The target was a phosphopantetheine-binding protein from Streptomyces.

Target sequence: MINASPVNHEPEQGVVMSQASAESSALERLLEVISDTLEMEVKDGSVSFLGLGGDSLAAIIVAETLREEGLIVEIGDIFSDMPLERVATALQAP

Starting nanobody, numbered sequentially along the chain: QVQLVESGGGLVQAGGSLRLSCAASGRTFDIDFMGWFRQAPGKEREFVAAIYADGPRAYYADSVKGRFTISRDNAKNTVYLQMNSLKPEDTAVYYCAAFEIPRTSSGSLSATYYWGQGTQVTVSS

Computed backbone of the complex, before any changes:
Amino acid sequence: MINASPVNHEPEQGVVMSQASAESSALERLLEVISDTLEMEVKDGSVSFLGLGGDSLAAIIVAETLREEGLIVEIGDIFSDMPLERVATALQAP
Amino acid sequence: QVQLVESGGGLVQAGGSLRLSCAASGRTFDIDFMGWFRQAPGKEREFVAAIYADGPRAYYADSVKGRFTISRDNAKNTVYLQMNSLKPEDTAVYYCAAFEIPRTSSGSLSATYYWGQGTQVTVSS
């Protein structure tokens, strides 16, 4: 069917996001930034940054990368044994 | 307590190269990392590259990977940013930064940043 727009033809998926979807999206972004910084695949938010072997410079870089996107988090929240899913809730604080 | 002196900025044509230098002086023994950030007009400051004070481990922003290389002369407390294949979107004020991690038994992490004055890099088409 030629009316099927490409990947941009499903706008409601992104438009109907709820608070739960926004929190899930924040966790997804955090995991992507950490995965890129540590050069590993991280899919599980129940682990911590220290549990992944992250170091202090990597934590700083993650925090700075998120800040560029308008997501604010304390470096100490990242560089800790806090589960990443809990760190992600701090990203949505004002 | 720490002074950072940048050099090497200037005007360069797209596709060209430029090498930035940053020398740290003062109380440099507590510096854990050094790196580069940049800020284009109307944009937020963004991370470019950083390197450990005592090792070769370096990190790069995705936008510069493969084109920029950070290096350090440990004896001189100096870092360099070799910028190759420059693009107009690399135009910015480039700031050297040094990071001090307070020594504490609590394990809490807080970084102190020291900043240079910035050096302009302009890439023309």

All structures and shifts in binding described here were predicted by computation, not observed in experiments.

The first mutant carried Y59->T/I101->M. Y59, in CDR2, had rested against target T37, L57, A58 and I61 and hydrogen-bonded to target D55, while I101, in CDR3, had grazed target I60. The mutant ranked lower than the starting design, which remained the baseline. No reliable placement on the target was found. Threonine was probably too short to replace the ring and its hydroxyl, although the methionine may have contributed.

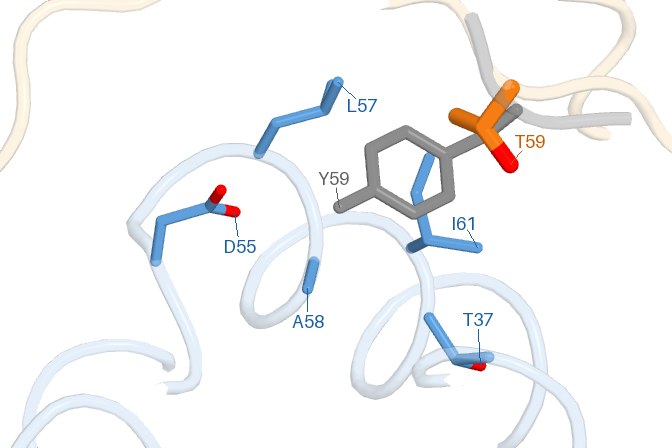
Y59->T beside target T37, D55, L57 and I61, with the old side chain gray, the new one orange and target residues blue. Here and below, any dashes link polar atoms that lie close in one sampled model; the description keeps to bonds found in a majority of the models.

L109->I altered a CDR3 leucine that lay against target I75 and F79. Computed binding was essentially unchanged, and leucine was retained. Isoleucine met the same partners, suggesting that this hydrophobic patch tolerated either branching pattern.

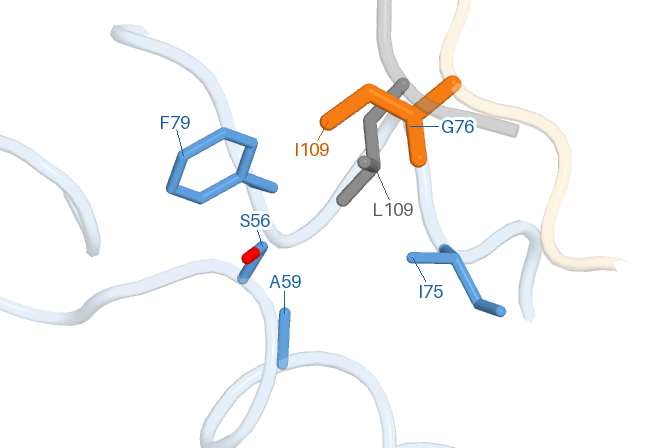
L109->I near target I75, G76 and F79.

In Y52->R/G55->R/L109->F, the binder's Y52 had hydrogen-bonded to target D55 and leaned on both it and L57. Binder G55 had no lasting partner, and L109 had touched target I75 and F79. The result was a predicted loss, and the changes were dropped. With no dependable structure, the cause could not be assigned, though removing the ring from beside target L57 was one candidate.

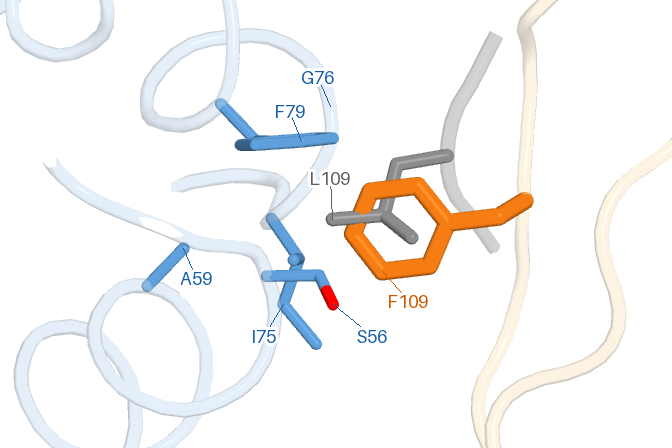
L109->F near target I75, G76 and F79.

F33->Y/Y59->N changed two aromatic residues. F33, in CDR1, had covered target S56, L57 and I60, and Y59 had joined target D55 to the nonpolar surface around L57. By the model, this mutant was less likely to bind, and the baseline stood. Its binding mode was uncertain. A second small polar replacement for Y59 had now accompanied a loss, which hinted that the ring mattered, although neither mutant isolated it.

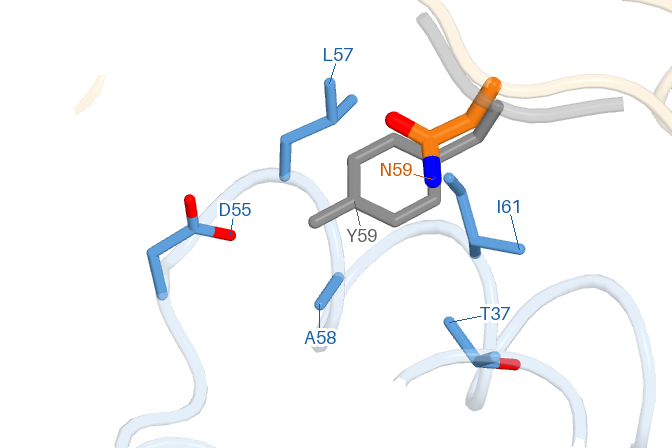
Y59->N among target T37, D55, L57, A58 and I61.

A50->E/A111->N replaced two alanines, which had sat against target L57 and I60, respectively. Computed binding went down sharply, and both alanines stayed. No trustworthy pose emerged. Larger polar groups plausibly fitted poorly against these aliphatic residues, and burying a glutamate would carry a high cost in lost hydration.

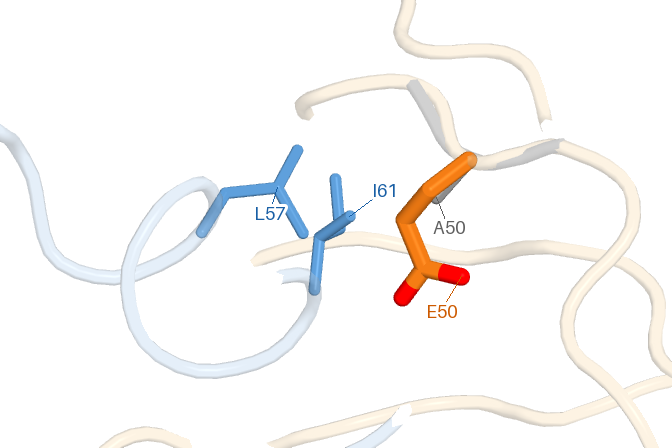
A50->E, laid onto the baseline pose, beside target L57 and I61.

In R57->K/R103->Y/L109->V, the binder's R57 had only brushed target D55, R103 had made no steady contact, and L109 had occupied the target's I75 and F79 patch. The mutant ranked higher and became the baseline. K57 formed a salt bridge with target D55, Y103 found no partner, and the shorter V109 lightly touched target I75 and G76. Binder I101 also settled against target I60. The new charge pair was a plausible source of the gain, but its share could not be separated.

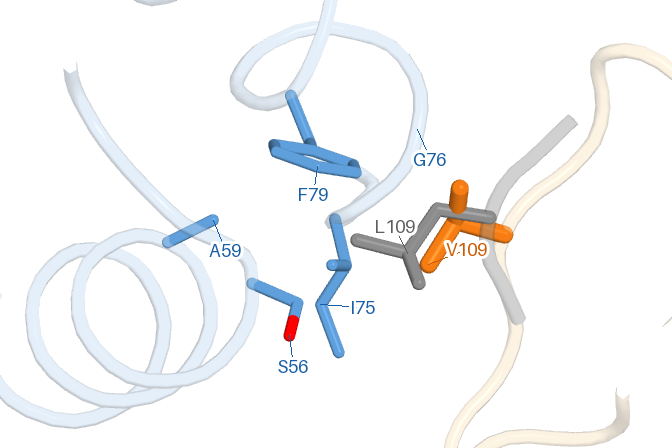
L109->V near target I75, G76 and F79.

F99->I changed a CDR3 residue in contact with target I60. It was predicted to stabilize the complex and was carried forward. Isoleucine kept that contact, while binder A111 lost its own with I60. Binder R45 gave up a salt bridge to target E64 but also escaped the like charge of target R67. A compact aliphatic group may have seated better, though these mixed shifts offered no clear explanation.

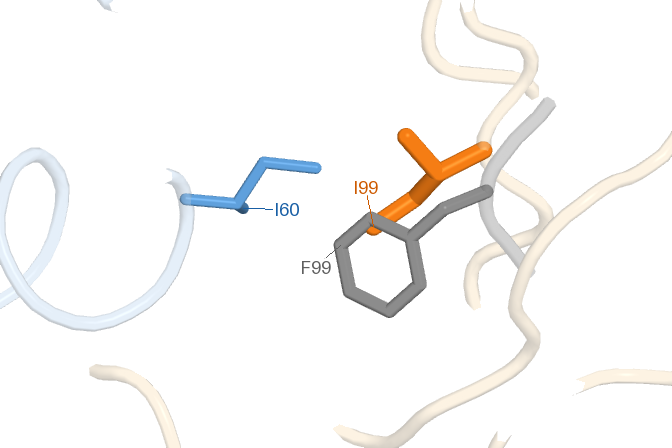
F99->I beside target I60.

Y52->W enlarged the CDR2 ring that lay over target D55 and L57 and hydrogen-bonded to the aspartate. A predicted loss followed, so tyrosine was kept. Tryptophan preserved the packing without the hydrogen bond, and binder R45 again approached target R67. Either difference could have been costly in this background.

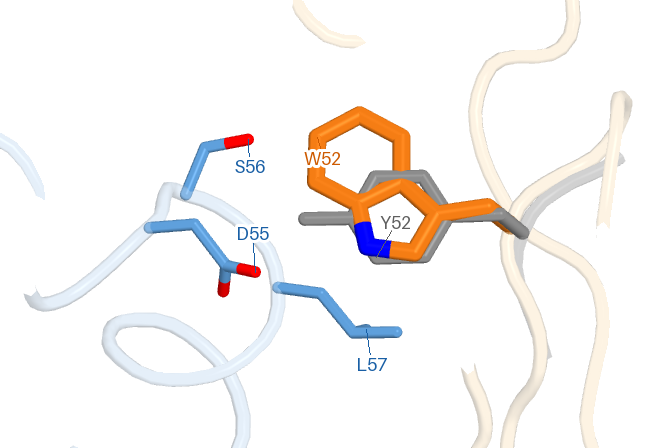
Y52->W near target D55, S56 and L57.

D30->S/F33->H combined two CDR1 changes. D30 had no regular target contact, whereas F33 had spanned target S56, L57 and I60. Computed binding went down, and the pair was set aside. H33 hydrogen-bonded to target S56 and still touched L57, but not I60. Elsewhere, binder Y59 lost its hydrogen bond to target D55, and binder K65 its salt bridge to target E39. Those losses may have outweighed the new bond.

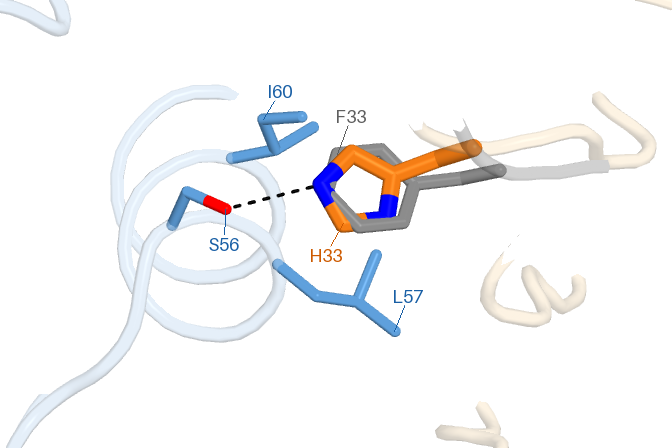
F33->H beside target S56, L57 and I60.

Y52->N put a small amide in place of the tyrosine that engaged target D55 and L57. The mutant ranked far lower and was discarded. Asparagine scarcely reached either residue, and the salt bridge from binder K57 to target D55 disappeared. Since tryptophan had fared less badly, the packing of a large ring appeared to be important here.

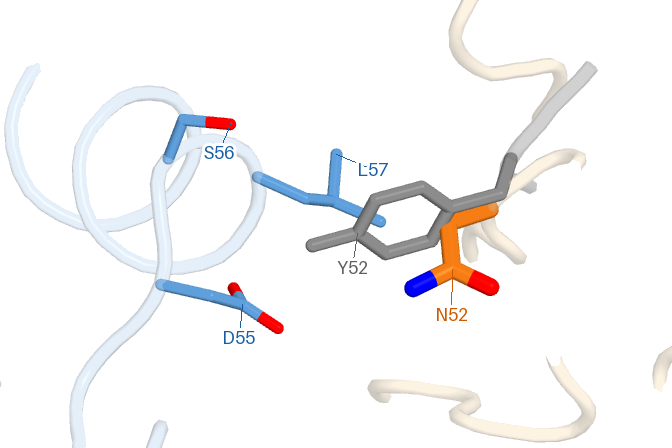
Y52->N near target D55, S56 and L57.

In A50->E/G107->Q, the alanine had abutted target L57, and the CDR3 glycine had skimmed target G76. The changes were predicted to destabilize the complex severely and were not kept. The model found no convincing arrangement. Both mutants containing E50 had suffered large losses, which pointed to a poor match between a carboxylate and target L57, although each carried a second change.

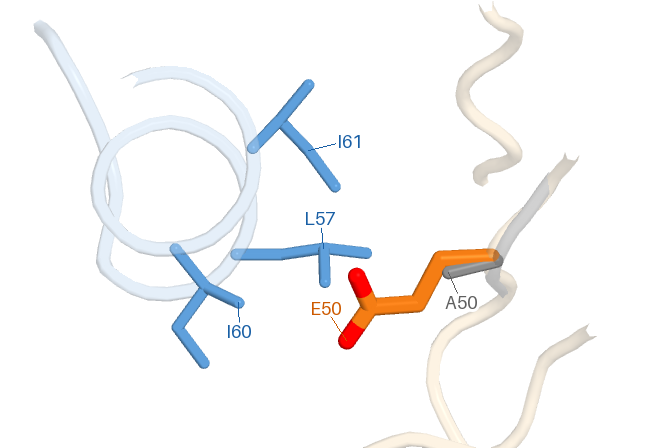
A50->E, superimposed on the baseline pose, with target L57, I60 and I61.

F33->H/P102->R changed the phenylalanine on target S56, L57 and I60, along with a CDR3 proline that had no persistent contact. The predicted gain was large, and this mutant became the baseline. H33 again hydrogen-bonded to target S56 and lay against L57, while R102 had no steady partner. Binder I101 now rested on target S56, and V109 met target F79 and formed a backbone-to-backbone hydrogen bond with target G76. Replacing the proline may have let CDR3 settle more closely. Because H33 had also appeared in a losing pair, its value seemed to depend on context, and neither change could be credited alone.

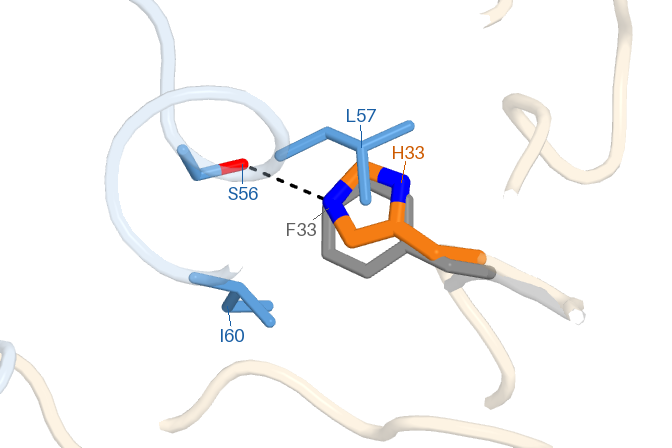
F33->H with target S56, L57 and I60.

T104->D introduced a charge at a CDR3 position with no sustained target contact. The mutant ranked about level with the baseline, which was retained. Aspartate was equally unengaged, presumably leaving its charge in solvent.

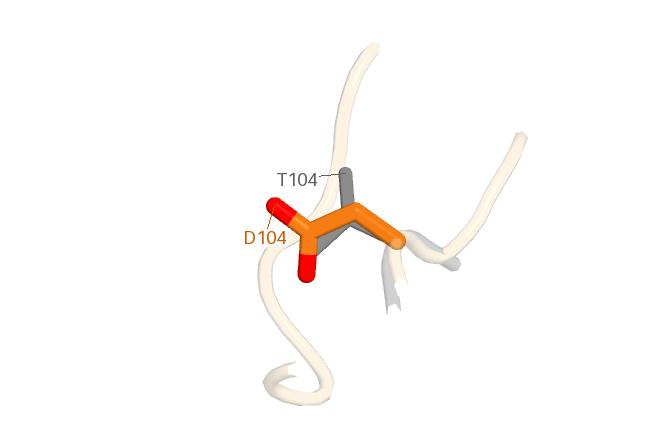
T104->D, with no target residue close enough to be drawn.

I101->S/A111->W/Y113->R changed three CDR3 residues. I101 had leaned on target S56, A111 had just reached target I75, and Y113 had hydrogen-bonded to target E64. The model judged the mutant much less likely to bind, leaving the baseline in place. Its contacts could not be established. Lost packing, crowding by tryptophan and removal of the tyrosine were all possible causes.

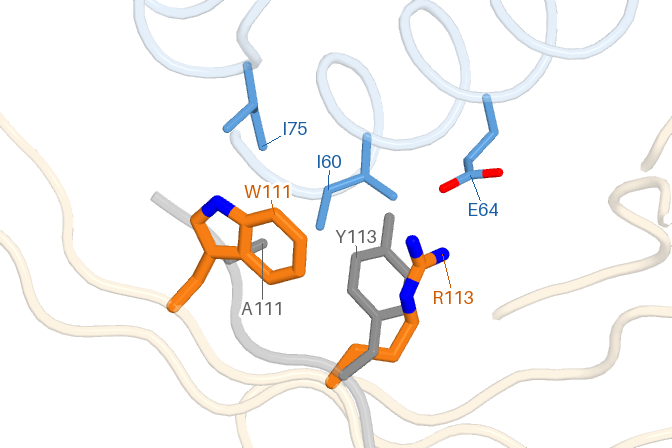
A111->W/Y113->R, overlaid on the baseline pose, near target I60, E64 and I75.

A53->W added bulk at a CDR2 position that had no stable partner on the target. The model showed neither a clear gain nor a loss, and alanine stayed. Even tryptophan made no lasting contact, so the added surface apparently went unused.

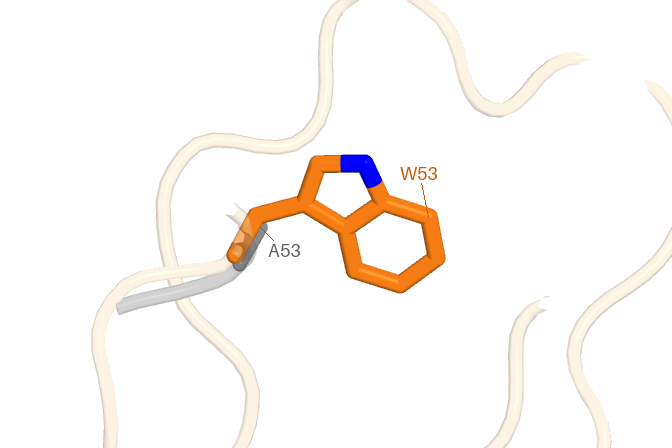
A53->W, with no target residue within drawing range.

S110->T added a methyl group to a CDR3 serine that had grazed target I75. Computed binding held about steady, and serine was kept. Threonine had no regular partner, suggesting that the original light contact had contributed little.

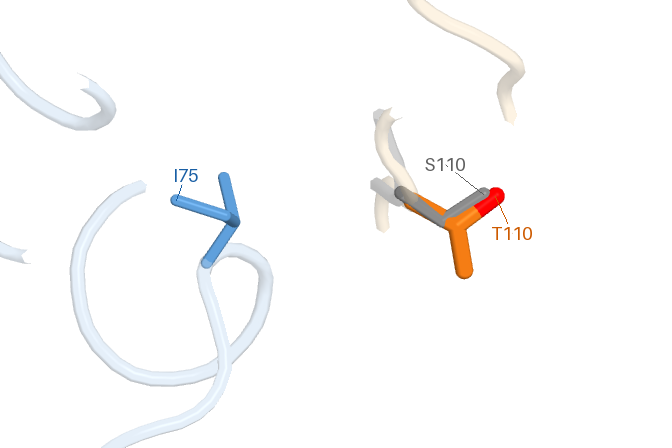
S110->T near target I75.

Y52->W was tried again, now on the baseline containing H33 and R102. The tyrosine had still been hydrogen-bonded to target D55 and lying over D55 and L57. This time the mutant ranked about the same, and the baseline stood. Tryptophan kept the packing, but both the hydrogen bond and the salt bridge from binder K57 to target D55 were lost. The contacts did not explain the milder outcome, though the altered background may have depended less on these bonds.

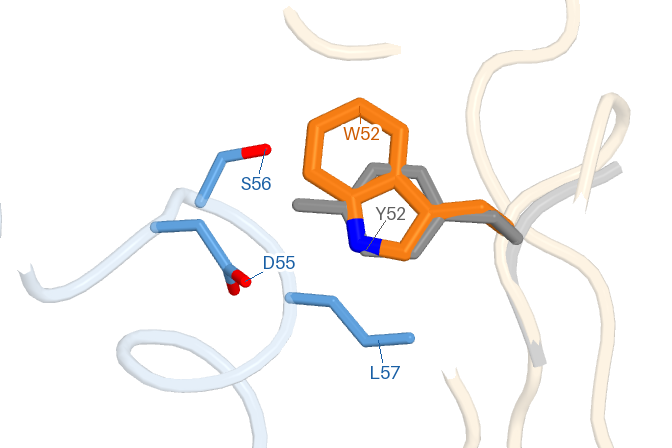
Y52->W beside target D55, S56 and L57.

K57->T/I99->V shortened both the CDR2 lysine paired with target D55 and the CDR3 isoleucine resting on target I60. A large predicted loss resulted, and neither change was adopted. T57 made no salt bridge and only brushed target L57, whereas V99 still met I60. The missing charge pair was one suspect, but Y52->W had just lost it at no evident cost, so thinner packing at either position may also have mattered.

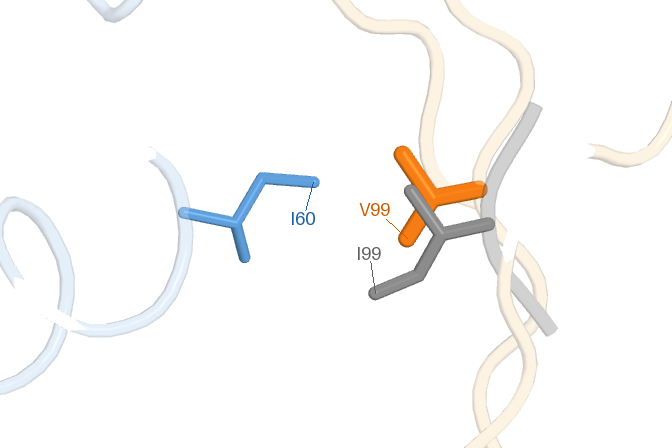
I99->V beside target I60.

Y113->K placed a positive charge where the CDR3 tyrosine had hydrogen-bonded to target E64. Computed binding went down, and tyrosine remained. Lysine did form a salt bridge with E64, but that pair may not have repaid the cost of dehydrating two charges and replacing a rigid ring with a flexible chain.

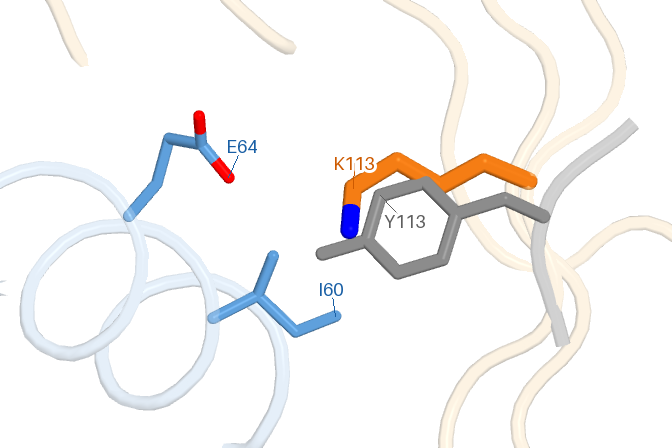
Y113->K near target I60 and E64.

The best design overall carried F33->H/R57->K/F99->I/P102->R/R103->Y/L109->V. It ranked far higher than the starting nanobody, and its interface was predicted with confidence.

Final sequence: QVQLVESGGGLVQAGGSLRLSCAASGRTFDIDHMGWFRQAPGKEREFVAAIYADGPKAYYADSVKGRFTISRDNAKNTVYLQMNSLKPEDTAVYYCAAIEIRYTSSGSVSATYYWGQGTQVTVSS

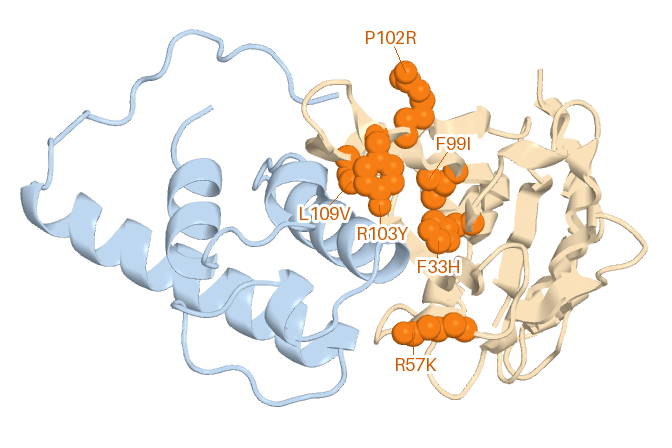
The whole final complex, with the target pale blue, the binder pale orange and the side chains that differ from the start as orange spheres.

The predictions favored a binder that covered the target's aliphatic L57, I60 and I61 while supplying polar partners to the adjacent D55 and S56. In CDR2, this meant a large aromatic ring at 52, most dependably tyrosine, together with tyrosine at 59, lysine at 57 and a small alanine at 50. Isoleucine was preferred to phenylalanine at binder position 99, against target I60. Histidine at 33 reached target S56 but was favored only in company with R102. In the rest of CDR3, the preferred design set I101 against target S56, an aliphatic residue at 109 by target G76 and F79, and tyrosine at 113 on target E64. Framework residues completed the modelled interface, with F37 and F47 on target E64 and I61, and E44 and K65 paired with target R67 and E39, though none of these was varied.

The predictions disfavored asparagine at binder position 52 and lysine at 113, even with its salt bridge. Glutamate at 50, small polar residues at 59, larger residues at 111 and the joint shortening of 57 and 99 also accompanied losses, although only in combined changes. Single changes at 53, 104 and 110, where side chains hardly reached the target, brought no predicted benefit.